# A minibinder against Takifugu Collectin-12

Target, Collectin-12 (Collectin-3) from Takifugu, possibly a single domain: MPSVDPTPEPPRWQRCEKLLCELDPMLPMTSQDPRCSRCPAGWLWRKERCYFFSSVRLWENLNWNESAEFCWRHNSSLVVLEDPAEMDFLQCVMKKYPNFTFPWVGLTDTQQEGHWVWMDGSDLQRNMPLMVEWDSNDADCADLRGEKSLFAVSCDSYGPWVCKKKL

Starting binder, 71 residues: MSEAKIRKVVRSILSYLERQASGEYYRIVKELKKEVKNGELTRESLERLRDLAEEMHAEEFADQVEELLEE

The site runs from the target's helical Leu58 and Trp59, across loops bearing Asn61, Phe102 and Tyr158, to strand residues Asp143, Arg145 and Val153. The binder lays its first helix along this surface. Every structure and outcome here is a computed prediction, not a laboratory measurement. Each mutant is built on and compared with the current lead, initially the starting binder.

## The first helix and its surroundings

Serine 12 to glutamine, with glutamate 60 to serine, gives a far poorer predicted binder. Ser12 in the current lead hydrogen-bonds to the target's Asn61 and Leu58 backbone, and Glu60 to target Asn99. The mutant cannot be placed reliably. Glutamine may be too long for the serine's niche, though either mutation could be responsible.

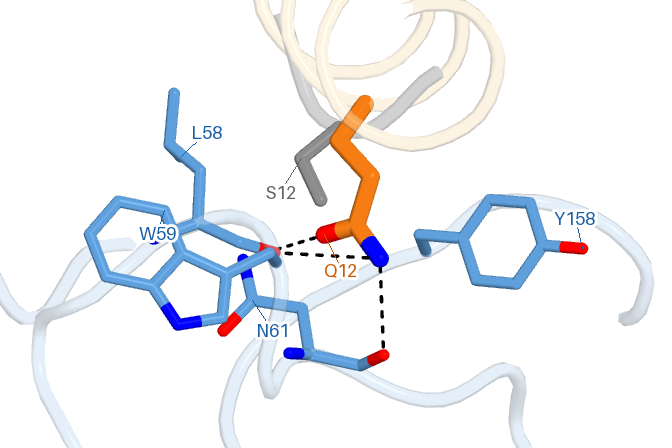
Serine 12 to glutamine, with the old side chain gray, the new one orange, and target Leu58, Trp59, Asn61 and Tyr158 blue. Here and below, any dashes link polar atoms that lie close in one sampled model; a bond that most other predictions lack is treated as absent in the text.

Lysine 8 to tryptophan, with arginine 19 to lysine, is predicted to bind much more weakly. Lys8 normally rests on target Trp59, while Arg19 forms a salt bridge with target Asp143 and touches Val153. No dependable pose emerges, so there are no new contacts to explain the loss.

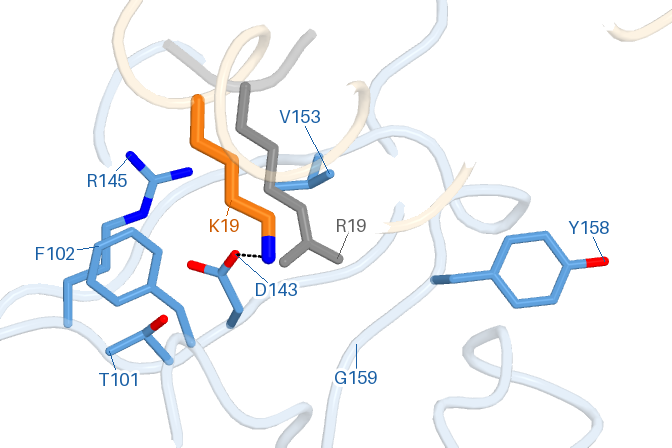
Arginine 19 to lysine, near target Phe102, Asp143, Arg145 and Val153.

With arginine 11 to leucine and glutamate 60 to aspartate, the modelled interface improves, and this mutant becomes the current lead. Leu11 lies against target Tyr158 as the arginine did, plausibly giving the ring a better nonpolar partner. The shorter Asp60 gives up target Asn99, and binder Phe61 leaves target Leu58. Meanwhile, binder Tyr16 and Arg19 gain hydrogen bonds to the target backbone at Thr101 and Tyr158 respectively, and binder Lys33 pairs with target Asp156. Neither mutation can be credited alone.

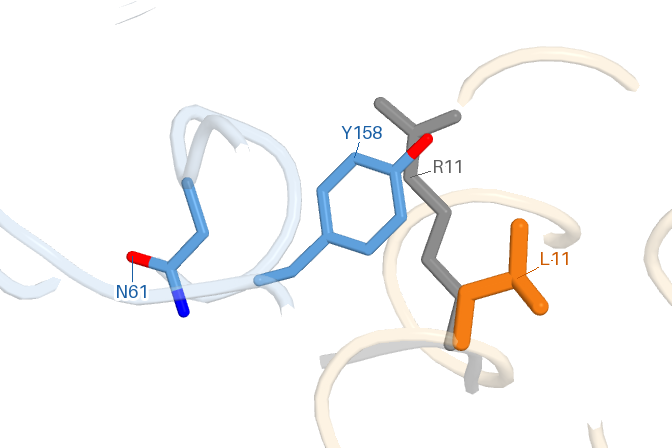
Arginine 11 to leucine, beside target Asn61 and Tyr158.

Leucine 11 to alanine plus arginine 19 to valine makes a much poorer predicted binder. Ala11 still touches target Tyr158, but Val19 loses the salt bridge and backbone hydrogen bond, settling against target Arg145 and Phe151. Binder Ser12 and Ser15 also lose their bonds to the target backbone, suggesting that the helix sits differently.

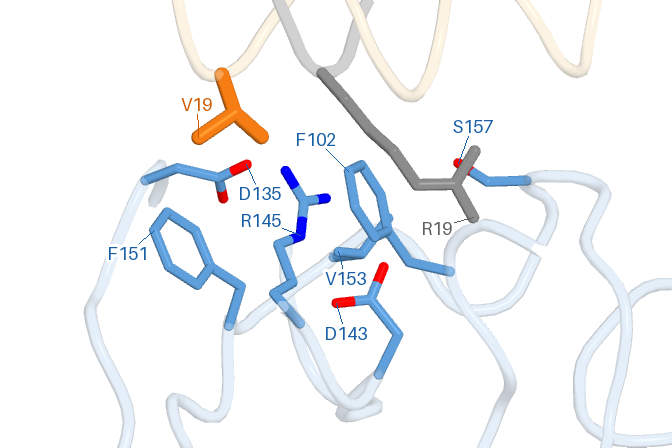
Arginine 19 to valine, among target Asp143, Arg145, Phe151 and Val153.

On changing leucine 11 to lysine and tyrosine 26 to valine, the modelled interface deteriorates. Lys11 keeps contact with target Tyr158, and position 26 has no lasting target contact either way. Binder Tyr16 loses its bond to target Thr101, although binder Phe61 regains target Leu58. Restoring charge at position 11 may be unfavorable, or Tyr26 may support the binder's fold.

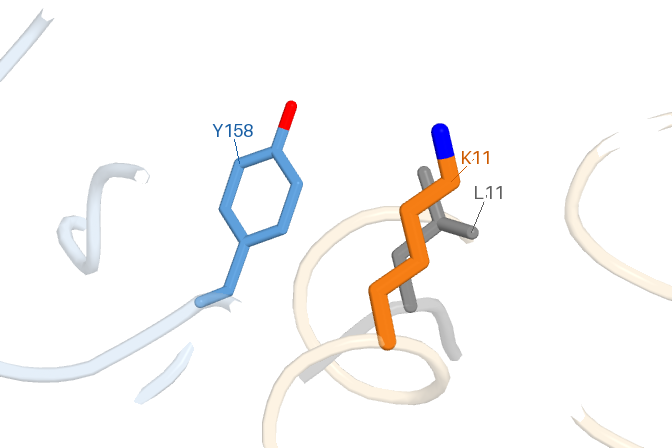
Leucine 11 to lysine, against target Tyr158.

Leucine 11 to valine, together with tyrosine 16 to glutamine, greatly weakens predicted binding. Val11 stays on target Tyr158. Gln16 hydrogen-bonds to target Thr101 but lacks the tyrosine's packing against Thr101 and Phe102, and polar bonds may be a poor replacement for that ring. Binder Met1, Val9 and Arg19 also lose contacts with target Trp59, Leu58 and Tyr158 respectively.

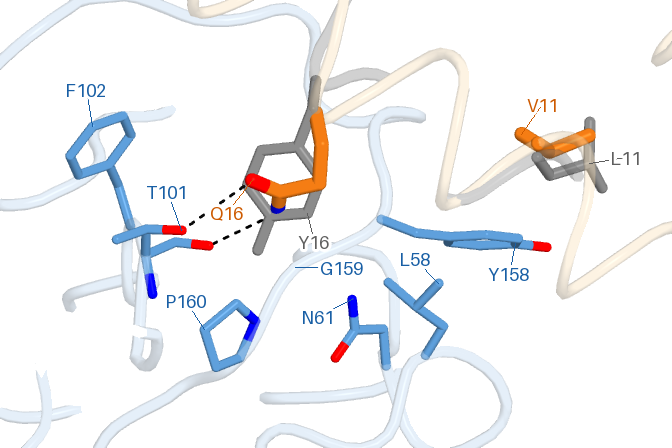
Tyrosine 16 to glutamine and leucine 11 to valine, with target Thr101, Phe102 and Tyr158.

## Around target Phe102, Asp143 and Asp156

The mutant carrying lysine 8 to methionine and arginine 19 to asparagine is predicted to bind far more weakly. In the current lead, Lys8 lies against target Trp59 and Tyr158 and hydrogen-bonds to the Asn61 backbone. Methionine's side chain cannot donate that bond, and asparagine lacks the charge and reach that arginine offers target Asp143. Both explanations are tentative, since the mutant's placement is uncertain.

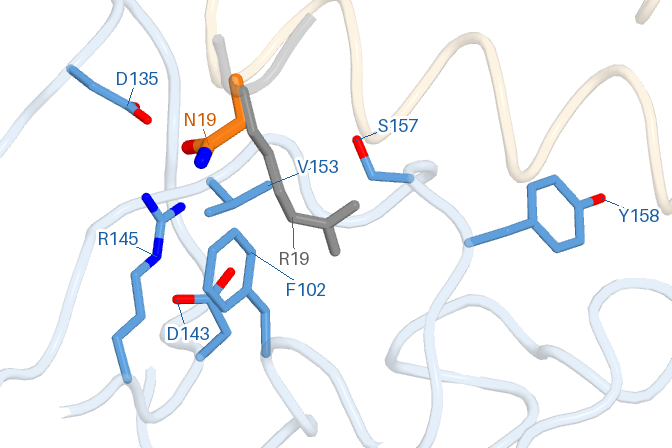
Arginine 19 to asparagine, laid onto the earlier design's pose near target Phe102, Asp143 and Tyr158.

With arginine 19 to phenylalanine and tyrosine 26 to threonine, the modelled interface deteriorates sharply. Phe19 meets target Phe102, Arg145 and Phe151 but cannot reproduce arginine's polar bonds, while position 26 remains without a stable partner. As with Val19, binder Ser12 and Ser15 lose their bonds to the target backbone. Nonpolar packing at position 19 seems insufficient to seat the helix.

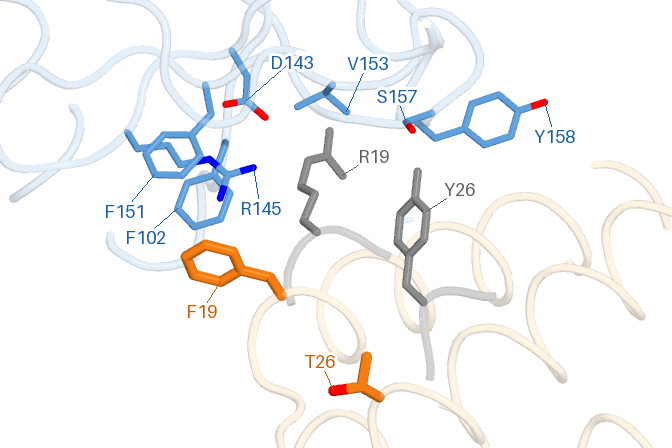
Arginine 19 to phenylalanine and tyrosine 26 to threonine, with target Phe102, Arg145 and Phe151.

Glutamine 20 to isoleucine, with lysine 33 to arginine, gives a better predicted binder, which becomes the current lead. Where Gln20 had no consistent contact, Ile20 brings a hydrophobic surface to target Phe102. On the second helix, Arg33 keeps the salt bridge to target Asp156 and trades a hydrogen bond with Ser157 for packing.

Binder Glu18 now hydrogen-bonds to target Ser154, and binder Arg19 to target Ser157 and, through its own backbone, Arg145. These gains appear to outweigh losing binder Met1's contact with target Trp59 and binder Tyr16's bond to target Thr101. The two mutations' contributions cannot be separated.

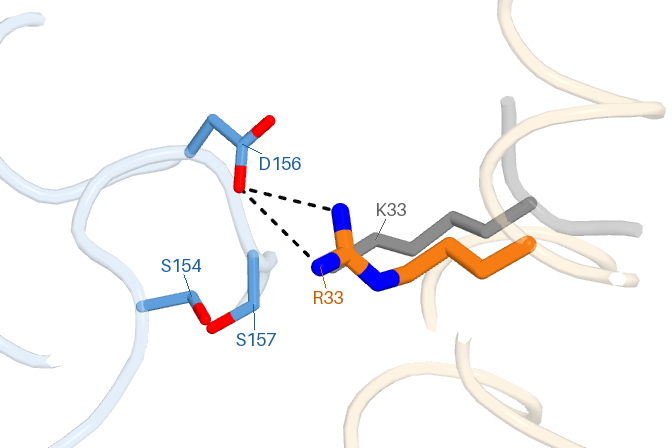
Lysine 33 to arginine, beside target Ser154, Asp156 and Ser157.

Arginine 19 to lysine plus glutamine 64 to alanine leaves predicted binding about the same. Lys19 loses the links to target Asp143 and Ser157, yet retains packing with Phe102 and Val153 and the hydrogen bonds to Arg145 and the Tyr158 backbone. The salt bridge therefore looks dispensable in this background. Binder Gln64 only grazes target Leu58, so alanine removes little.

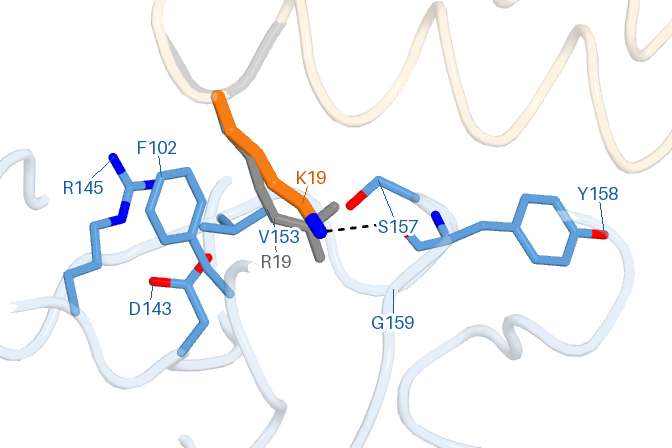
Arginine 19 to lysine, with target Phe102, Asp143, Val153 and Tyr158.

## From target Trp59 across to Phe102

After lysine 8 to arginine and glutamate 31 to alanine, the modelled interface is essentially unchanged. Arg8, also long and positive, reproduces the contacts with target Trp59, Tyr158 and the Asn61 backbone. Neither residue at binder position 31 engages the target persistently.

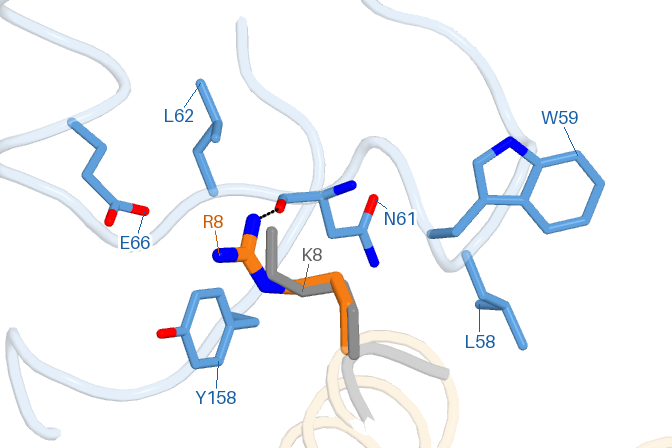
Lysine 8 to arginine, near target Trp59, Asn61 and Tyr158.

Combining lysine 8 to proline with arginine 19 to valine yields a far poorer predicted binder. It has no trustworthy pose. Neither new side chain can hydrogen-bond to the target backbone as its predecessor does, and proline may also distort the first helix.

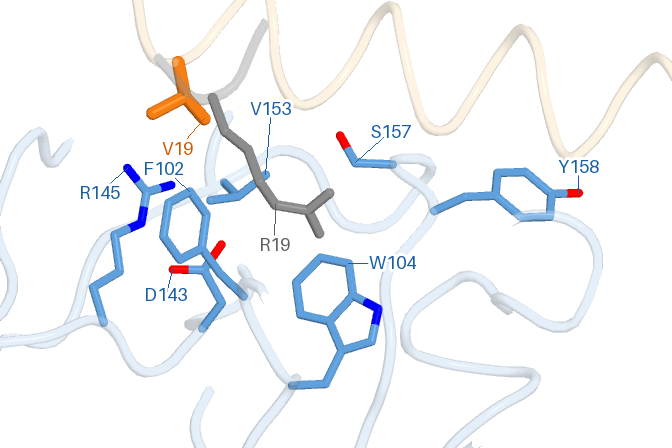
Arginine 19 to valine, near target Phe102, Trp104, Asp143 and Val153.

Valine 9 to threonine, with asparagine 38 to threonine, is predicted to bind about as tightly as the current lead. Similar in shape to valine, Thr9 keeps target Leu58 but releases Trp59, which binder Met1 touches again, perhaps compensating. Position 38 stays out of the interface.

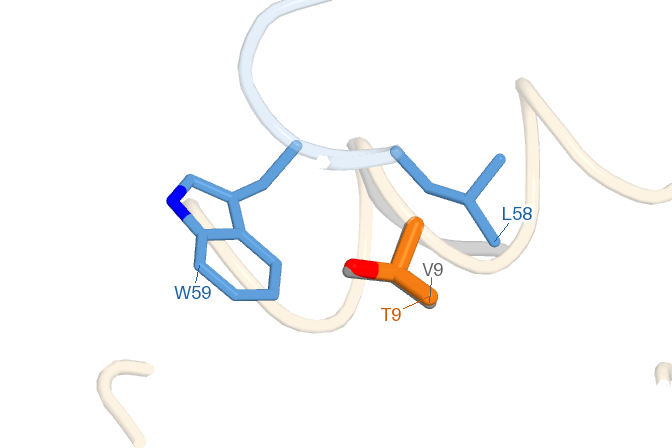
Valine 9 to threonine, beside target Leu58 and Trp59.

Lysine 8 to arginine alongside arginine 19 to lysine makes no appreciable difference to predicted binding. Arg8 preserves the lysine's contacts, and Lys19 again holds the target's Tyr158 backbone without bridging to Asp143. This tolerance casts suspicion on tryptophan in the earlier Trp8 and Lys19 mutant, although that background was different.

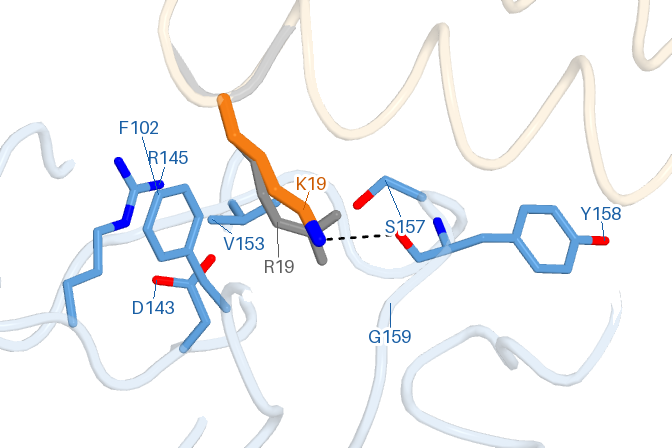
Arginine 19 to lysine, among target Asp143, Arg145, Ser157 and Tyr158.

Pairing lysine 8 to arginine with valine 9 to threonine produces a comparable predicted binder. Each behaves as before: Arg8 keeps its partners, while Thr9 retains only target Leu58 and binder Met1 returns to target Trp59.

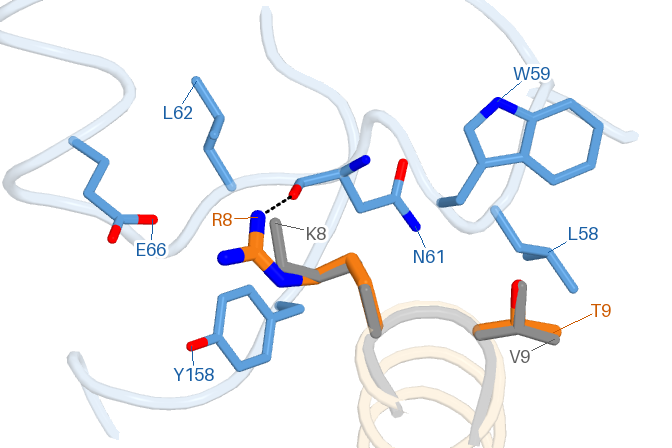
Lysine 8 to arginine and valine 9 to threonine, with target Leu58, Trp59, Asn61 and Tyr158.

With lysine 5 to arginine and tyrosine 16 to phenylalanine, predicted binding holds roughly level, and the current lead stays. Arg5 still rests on target Trp59, and Phe16 on target Thr101 and Phe102, suggesting that the ring matters more than the hydroxyl. Binder Arg19 gains a bond to the target's Phe102 backbone and no longer crowds the like charge of Arg145, while binder Tyr26 bonds to target Ser136. The contacts do not explain why these changes bring no net gain.

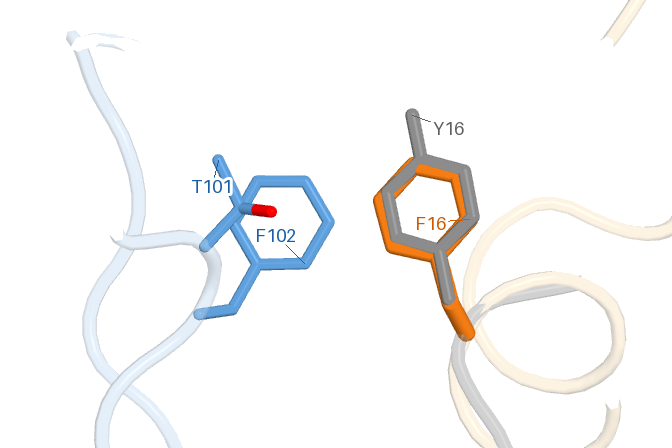
Tyrosine 16 to phenylalanine, against target Thr101 and Phe102.

## The whole interface

The best design overall: MSEAKIRKVVLSILSYLERIASGEYYRIVKELRKEVKNGELTRESLERLRDLAEEMHAEDFADQVEELLEE

It carries arginine 11 to leucine, glutamine 20 to isoleucine, lysine 33 to arginine and glutamate 60 to aspartate. It is a far better predicted binder than the start, with a confidently modelled interface.

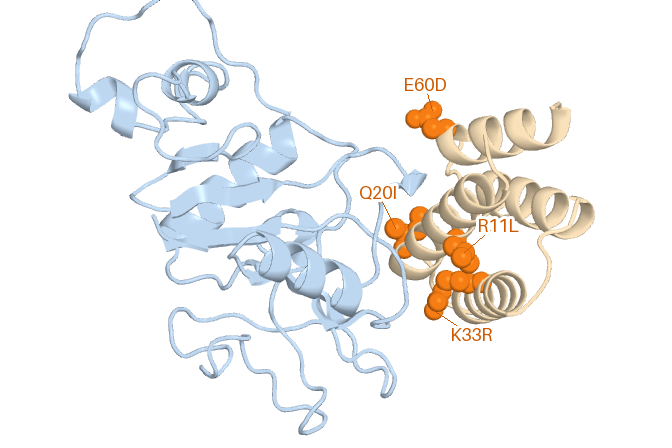
The final complex, with the target pale blue, the binder pale orange, and side chains that differ from the start as orange spheres.

The predictions favor a first helix that covers the target's exposed nonpolar groups. Long, positive side chains at binder positions 5 and 8 suit target Trp59, while Ile13 and valine or threonine at 9 cover target Leu58. Leucine at 11 appears to suit target Tyr158, and an aromatic ring at 16 with isoleucine at 20 suits target Phe102.

For polar contacts, they favor the small Ser12 and Ser15 bonding to the target backbone, and a long, positive donor at 19: arginine or, in the final background, lysine. Binder Arg33 and Lys37 complement target Asp156.

They disfavor mutants with short or nonpolar residues at 19, glutamine at 12 or 16, tryptophan, methionine or proline at 8, alanine, valine or lysine at 11, or valine or threonine at 26. Because the mutations come in pairs, these warnings are inferences, and the one at position 19 is the best supported.